The target is an ACB (acyl-CoA-binding) domain-containing protein from Ditrysia, the group that includes most moths and butterflies, and the sequence used here may be just one domain of it. The binder, a 125-residue nanobody, was modeled against a mostly helical site that mixes charged, polar and hydrophobic side chains.

Target sequence: MSLDEQFSKVSTSVRNWKTTPSNDENLALYSLYKQATIGDVNIAEPSGMVENAKFKAWSGRKGISQDDAKKQYIDLAEKLAPKYA

Starting nanobody: EVQLVESGGGLVQPGGSLRLSCAASGFDDPYYYISWVRQAPGKGLEWIGRINADGVARYNPSLKSLVTISRDNSKNTLYLQMNSLRAEDTATYYCARDDLIFSRNPYSPDGLLYWGQGTTVTVSS

Backbone model:
């Protein structure tokens, strides 16, 4: 299974977990997802509490390659799955 | 920018069916739910159900037999199908977006961040 196929399968599974991770765990997953699918943050810093938190988390991943972000996403999801899947 | 616009409300006879639509835009990732919520006149908000980006729906247990939530990805539209409508289903129906990061109670309208303006359903003879 290719990295891209594994990433797609794992990210779909995370979105369908039975229980929702904590805010910090969700931001970690979200930010790795954005780095993996888009790369470095490409938007201006938004206003709004939720939008700004998402932006700051994504910005914190700047410089990680898309492939490395996919690997890190998969690793984090596997660590969290026993608790939330 | 997140935008949600409900439509399809109107007058319907008891026992009838109605499908509401929610035109949804501003999604740049799959980290969201869209909920349907209703408010009967003089009553509080009642959470009906939600659907995620992958089309997986979950429902308020008390309403599960009466409603179906679906989506059409090609049209960026969510649907609420309601059957066997009764006078007590008279309400303003909203679609609302939750970003997964701050959602703490999946069976409550608390914490829903982006709301449409609503569409009114009246069930009456």
């Amino acid at each position: 299974m290719s990295l891209d196929e594994q990433f797609s399968k794992v990210s779909t599974s995370v979105r369908n977990w039975k229980t929702t991770p904590s805010n910090d765990e969700n931001l970690a997953l979200y930010s790795l997802y954005k780095q993996a699918t888009i790369g470095d943050v490409n938007i201006a810093e938004p206003s709004g509490m939720v939008e700004n938190a998402k932006f700051k988390a994504w910005s914190g991943r700047k410089g990680i390659s898309q492939d490395d972000a996919k690997k890190q996403y998969i690793d984090l999801a596997e660590k969290l799955a026993p608790k939330y899947a | 920018e997140v935008q949600l616009v409900e439509s399809g409300g109107g007058l319907v006879q008891p026992g009838g069916s109605l499908r509401l639509s929610c035109a949804a835009s501003g999604f740049d990732d799959p980290y969201y739910y869209i909920s349907w919520v209703r408010q009967a006149p003089g009553k509080g908000l009642e959470w009906i159900g939600r659907i995620n980006a992958d089309g997986v729906a979950r429902y308020n247990p008390s309403l599960k037999s009466l409603v179906t939530i679906s989506r059409d990805n090609s049209k960026n539209t969510l649907y609420l199908q309601m059957n066997s409508l009764r006078a007590e289903d008279t309400a303003t129906y909203y679609c609302a977006r939750d970003d997964l990061i701050f959602s703490r109670n999946p069976y409550s309208p608390d914490g829903l961040l982006y709301w449409g303006q609503g569409t009114t359903v009246t069930v009456s003879s």

Every structure and binding outcome below was computed, and none was measured in the lab. Residues are numbered sequentially along each chain, without an antibody numbering scheme. Each trial was built on, and compared with, the best design up to that point: the parent sequence.

Applied to the starting nanobody in trial 1, tyrosine 33 to valine and aspartate 54 to glutamate strongly disfavored predicted binding. The binder's Tyr33, in CDR1, had only grazed target Arg15, while Asp54, in CDR2, had made a salt bridge to that arginine and a hydrogen bond to target Asn16. The variant could not be placed reliably. Glutamate's extra length may have spoiled the fit, but either mutation could have been responsible.

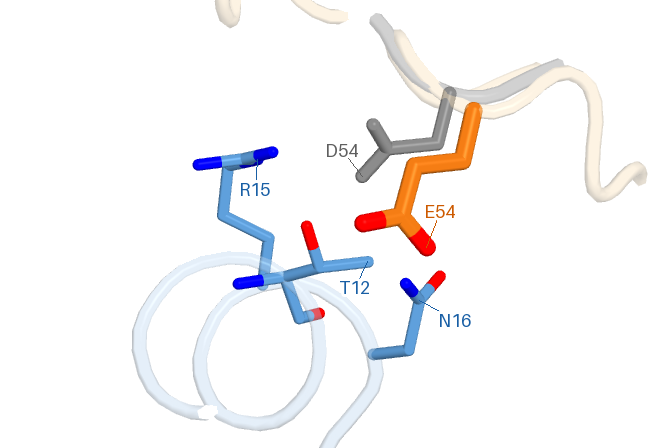
Aspartate 54 to glutamate overlaid on the parent's pose, with the old side chain in gray, the new one in orange, and target Thr12, Arg15 and Asn16 in blue. Only one of the repeated predictions is pictured each time, with dashes for its possible hydrogen bonds; the text counts only contacts that most of the models share.

The takeaway for trial 2, valine 56 to histidine, was that predicted binding deteriorated. This CDR2 valine had merely brushed target Asn16, yet with the larger, more polar histidine the nanobody had no dependable pose. So slight a contact did not explain the loss.

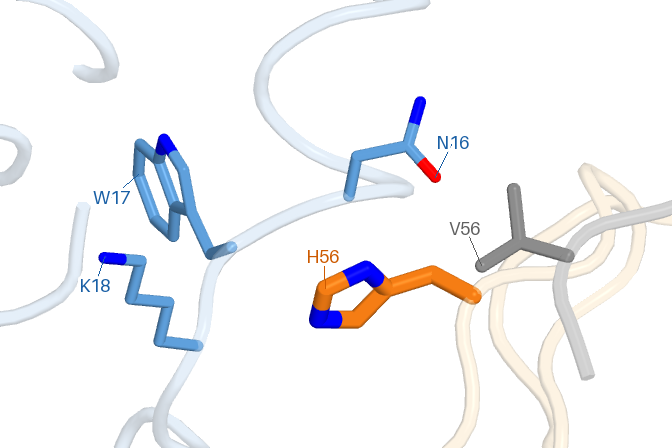
Valine 56 to histidine, beside target Asn16, Trp17 and Lys18.

The trial 3 variant, aspartate 29 to asparagine with aspartate 54 to arginine, was predicted to be sharply affinity-lowering. Asp29 in CDR1 had paired with target Lys34, as Asp54 had with target Arg15. One mutation removed a negative charge and the other reversed one, and no convincing complex emerged. Lost charge pairing was the likely cause, though each mutation's share was unclear.

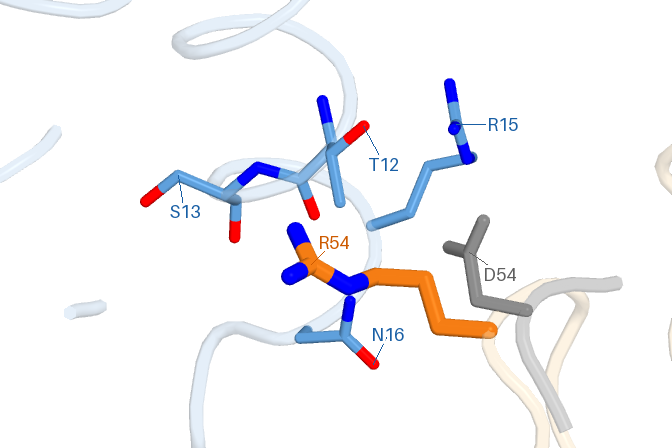
Aspartate 54 to arginine on the parent's pose, with target Thr12, Ser13, Arg15 and Asn16.

When aspartate 54 to threonine was made alone in trial 4, the nanobody was expected to bind worse. Its placement became uncertain. Threonine can form hydrogen bonds, but it has no charge to replace the salt bridge with target Arg15, which suggested that the carboxylate mattered here.

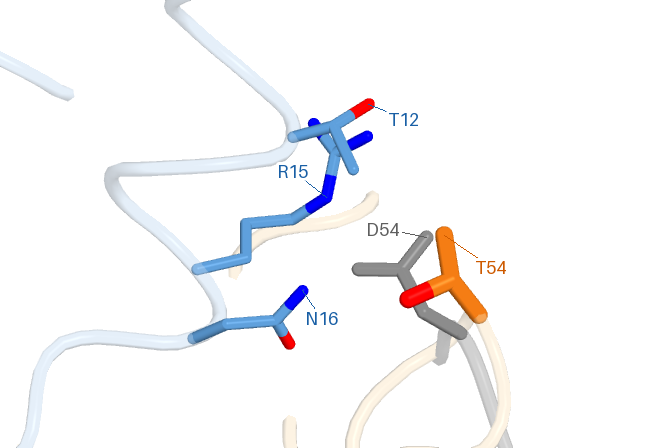
Aspartate 54 to threonine, near target Thr12, Arg15 and Asn16.

Trial 5, phenylalanine 102 to methionine, was flagged as probably indistinguishable from the parent sequence in modeled affinity. The CDR3 ring had rested against target Asn23, Val50 and Ala53. Methionine kept only Val50, while the backbone of binder Ser103 gained a hydrogen bond to target Asn23, perhaps offsetting the lost packing. Phenylalanine stayed.

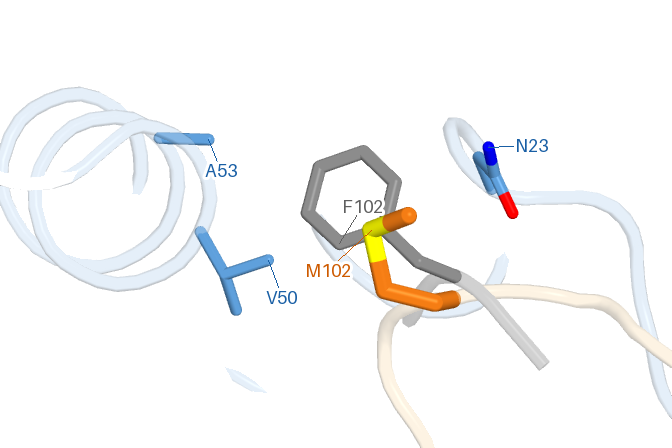
Phenylalanine 102 to methionine, with target Asn23, Val50 and Ala53.

Applied to the parent sequence in trial 6, aspartate 29 to leucine heavily disfavored computed binding. Leucine is branched like aspartate but offers only hydrocarbon to target Lys34, and the variant had no trustworthy pose. Because this mutation stood alone, it pointed to a need for a polar, probably acidic, side chain.

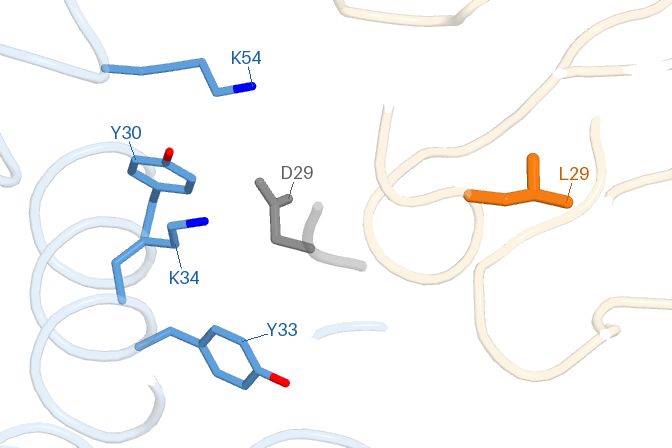
Aspartate 29 to leucine on the parent's pose, among target Tyr30, Tyr33, Lys34 and Lys54.

For arginine 58 to tyrosine in trial 7, the upshot was that predicted binding held steady. The CDR2 arginine had skimmed target Asn16, Trp17 and Lys18, and tyrosine made no lasting contact. Those glancing touches apparently contributed little, and the parent sequence was kept.

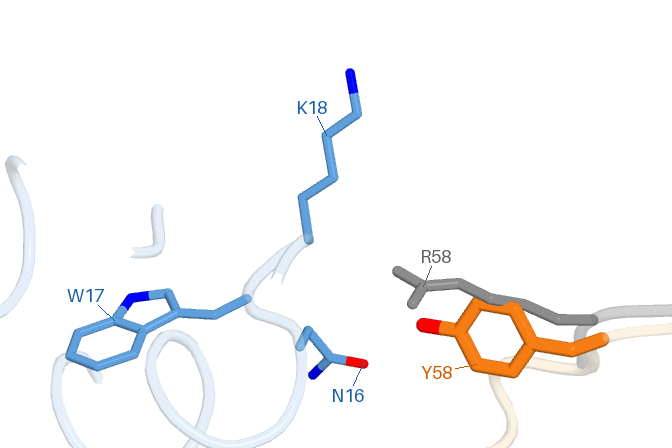
Arginine 58 to tyrosine, alongside target Asn16, Trp17 and Lys18.

Trial 8 combined aspartate 29 to tyrosine with tyrosine 31 to tryptophan, a variant computed to be strongly affinity-lowering. Binder Tyr31, in CDR1, had lain against target Tyr30 and Tyr33 and hydrogen-bonded to target Tyr73. No reliable arrangement was found for the variant. Losing the acid that paired with target Lys34 could have been enough, so the tryptophan could not be judged separately.

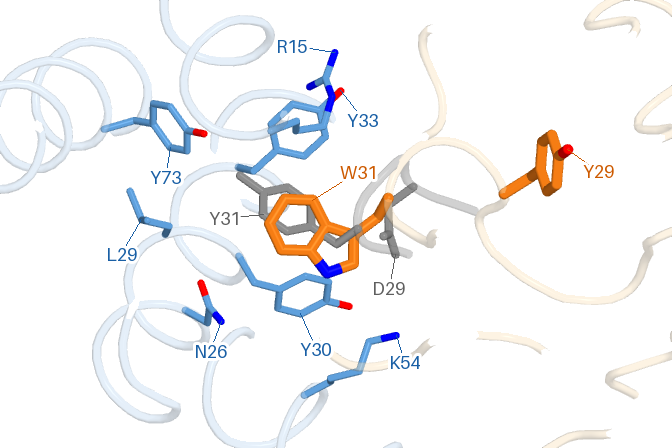
Tyrosine 31 to tryptophan and aspartate 29 to tyrosine on the parent's pose, with target residues including Tyr30, Tyr33, Lys54 and Tyr73.

With aspartate 99 to asparagine and phenylalanine 102 to tyrosine in trial 9, the nanobody was predicted to bind worse. In CDR3, Asp99 had touched target Val50 and formed a salt bridge with target Lys54. Asparagine removed that charge, while tyrosine added a hydroxyl to a ring that had faced a partly nonpolar patch. Either could have left the pose as ill-defined as it was.

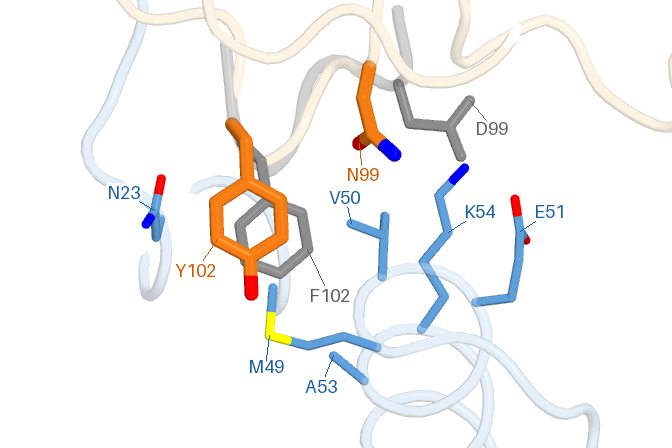
Phenylalanine 102 to tyrosine and aspartate 99 to asparagine, near target Asn23, Val50, Ala53 and Lys54.

Isoleucine 101 to valine, in trial 10, was flagged by the prediction as probably tighter than the parent sequence. One carbon shorter, this CDR3 side chain still nestled against target Asn26, Leu27 and Tyr30 but gave up target Lys54, which binder Phe102 now reached. Val101 also gained a backbone hydrogen bond to target Asn26, suggesting that less bulk let the loop seat better. The valine was carried forward.

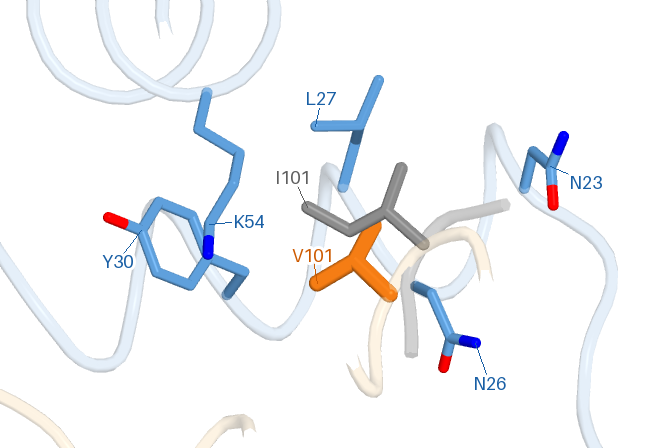
Isoleucine 101 to valine, among target Asn23, Asn26, Leu27, Tyr30 and Lys54.

Applied to this new parent sequence in trial 11, tyrosine 31 to valine greatly disfavored predicted binding. The variant had no well-defined position on the target. A short, branched side chain probably could not cover target Tyr30 and Tyr33 as the ring had, and it had no hydroxyl to offer target Tyr73.

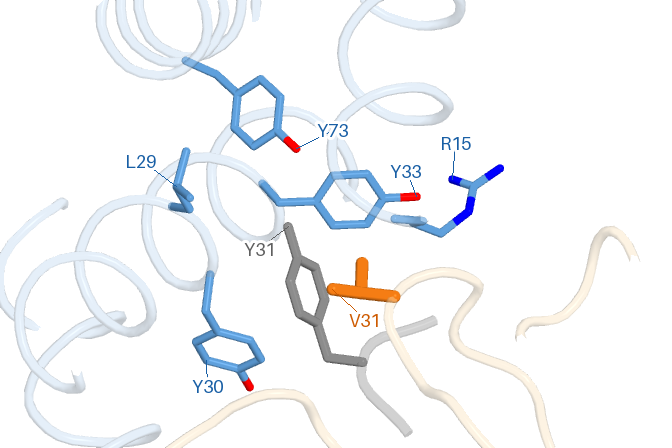
Tyrosine 31 to valine, with target Arg15, Leu29, Tyr30, Tyr33 and Tyr73.

The takeaway for trial 12, tyrosine 31 to leucine plus phenylalanine 102 to tyrosine, was that modeled binding deteriorated badly. The pair removed the ring facing the target's tyrosines and added polarity to the one facing target Asn23, Leu27, Val50, Ala53 and Lys54. With both patches altered and no credible pose, this trial could not separate the effects.

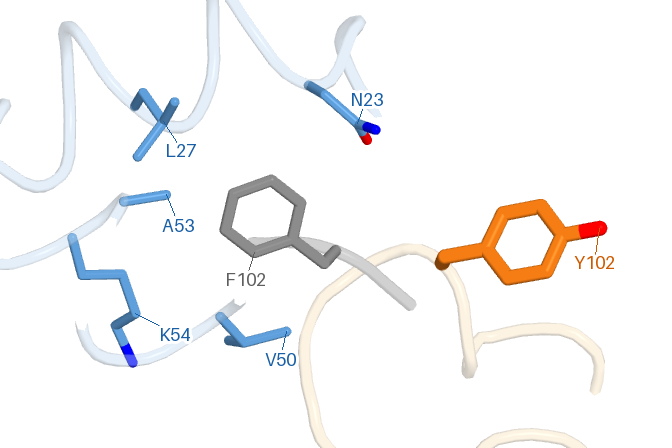
Phenylalanine 102 to tyrosine on the parent's pose, with target Asn23, Leu27, Val50, Ala53 and Lys54.

The trial 13 variant, serine 103 to aspartate with tyrosine 114 to aspartate, was predicted to be strongly affinity-enhancing. Neither new CDR3 residue did much directly. Asp103 grazed target Thr20, where serine had made no steady contact, and Asp114 gave up the tyrosine's hydrogen bond to target Glu51.

Elsewhere, binder Arg97 gained a salt bridge with that glutamate, Asp29 settled against target Tyr33, and Phe102 lost touch with target Lys54. Giving the glutamate a charged partner may have helped, but neither mutation could be credited alone. Both joined the parent sequence.

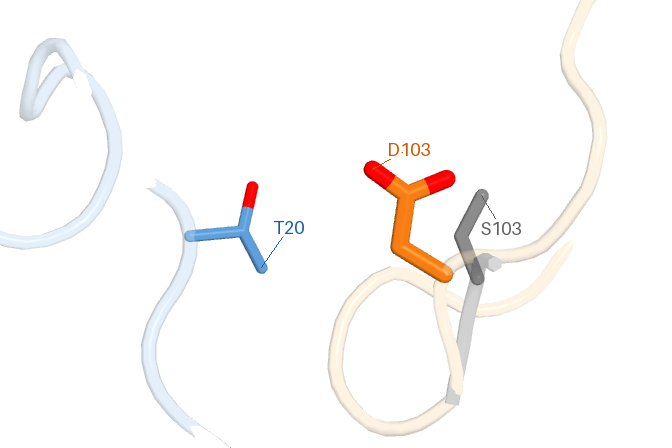
Serine 103 to aspartate, next to target Thr20.

Once aspartate 98 to glycine was made in trial 14, the nanobody was expected to bind far better. Neither residue at this CDR3 position made steady contact with the target. However, binder Arg104 gained hydrogen bonds to target Asn23 and the backbone of target Pro21, and Asp29 traded its packing on target Tyr33 for a hydrogen bond to target Tyr30. Glycine's backbone freedom, or the removal of a charge, may have let the loops adjust. The glycine was kept.

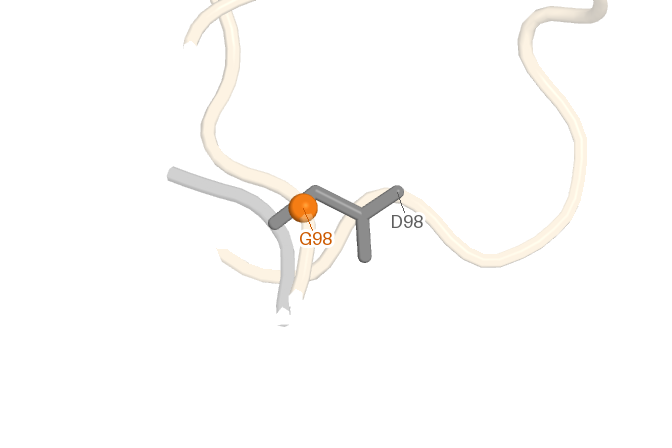
Aspartate 98 to glycine, with no target residue near enough to be drawn.

Trial 15, leucine 100 to isoleucine with aspartate 103 to lysine, was flagged in the modeling as probably much looser than the parent sequence. In CDR3, Ile100 still touched target Arg15 but lost the backbone hydrogen bond to target Asn26. Lys103 made new hydrogen bonds with target Thr20 and Asn23, yet binder Arg104 lost its own to target Pro21 and Asn23, and Asp99 stopped packing against target Lys54. The new contacts apparently did not repay the losses, whichever mutation caused them.

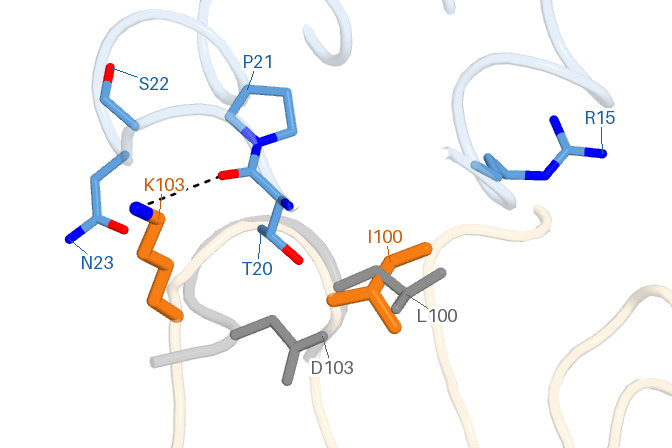
Aspartate 103 to lysine and leucine 100 to isoleucine, with target Arg15, Thr20, Pro21, Ser22 and Asn23.

Applied alone in trial 16, tyrosine 31 to tryptophan was roughly binding-neutral in the prediction. Tryptophan stayed against target Tyr30 and Tyr33, exchanged target Arg15 for Leu29, and lacked the hydrogen bond to target Tyr73. That bond therefore seemed dispensable when a broad ring filled the space. The parent sequence retained tyrosine.

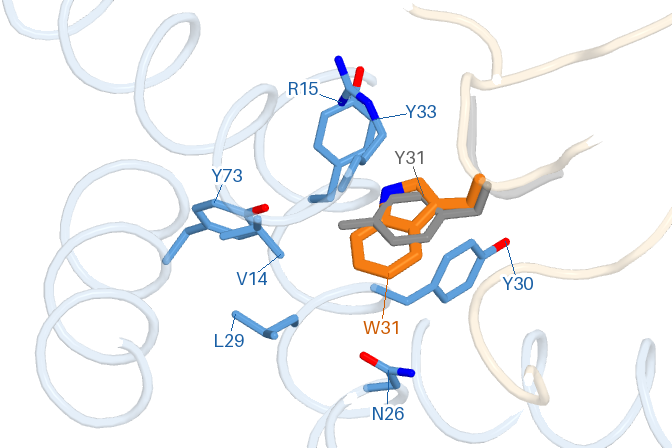
Tyrosine 31 to tryptophan, with target residues including Arg15, Leu29, Tyr30, Tyr33 and Tyr73.

For tyrosine 31 to leucine on its own, the message of trial 17 was that predicted binding fell steeply. Leucine still reached target Arg15, Tyr30 and Tyr33, though it could not bond to Tyr73. Other binder residues lost contacts too: Asp29 its hydrogen bond to target Tyr30, Asp99 its packing on target Val50, and Arg104 its packing on target Asn23. Together with the valine and tryptophan results, this implied that a flat aromatic surface mattered more than hydrophobicity alone.

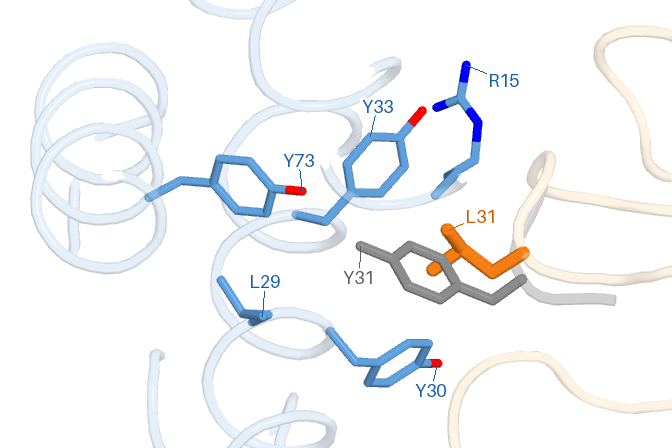
Tyrosine 31 to leucine, among target Arg15, Leu29, Tyr30, Tyr33 and Tyr73.

When valine 101 to isoleucine restored the starting residue in trial 18, the nanobody was predicted to bind worse. Isoleucine kept the backbone hydrogen bond to target Asn26 this time, so that bond alone could not explain valine's advantage. It again reached target Lys54, and binder Asp99 lost its packing there. Crowding around the lysine was a possible explanation that fit both comparisons.

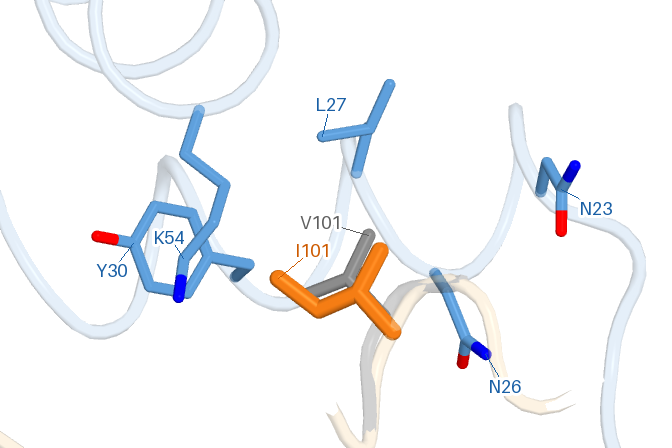
Valine 101 to isoleucine, with target Asn23, Asn26, Leu27, Tyr30 and Lys54.

The best design overall was the trial 14 variant, carrying aspartate 98 to glycine, isoleucine 101 to valine, serine 103 to aspartate and tyrosine 114 to aspartate. It ranked far above the start in predicted binding, and its interface was modeled with confidence.

Final nanobody: EVQLVESGGGLVQPGGSLRLSCAASGFDDPYYYISWVRQAPGKGLEWIGRINADGVARYNPSLKSLVTISRDNSKNTLYLQMNSLRAEDTATYYCARGDLVFDRNPYSPDGLLDWGQGTTVTVSS

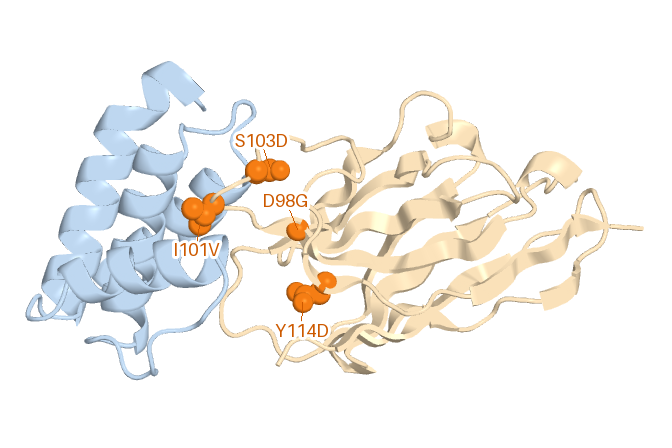
The whole final complex, with the target in pale blue, the binder in pale orange and the side chains that differ from the start as orange spheres.

Against this target, the predictions favored acids facing its positive charges: binder Asp29 at target Lys34, Asp54 at target Arg15 and, less certainly because it was never changed alone, Asp99 at target Lys54. They also favored an aromatic ring, tyrosine or tryptophan, at binder position 31 against target Tyr30 and Tyr33.

In CDR3, the favored residues were glycine at 98, a compact valine at 101, and a hydrophobic side chain at 102, where phenylalanine and methionine fared alike. Aspartates at 103 and 114 were favored as a pair. In that setting, the backbone of binder residues 100 and 101 bonded to target Asn26, Arg97 paired with target Glu51, and Arg104 held target Pro21 and Asn23.

The predictions argued against removing the acids at binder positions 29 and 54, placing an aliphatic residue at 31 or histidine at 56, enlarging 101 to isoleucine, and combining isoleucine at 100 with lysine at 103.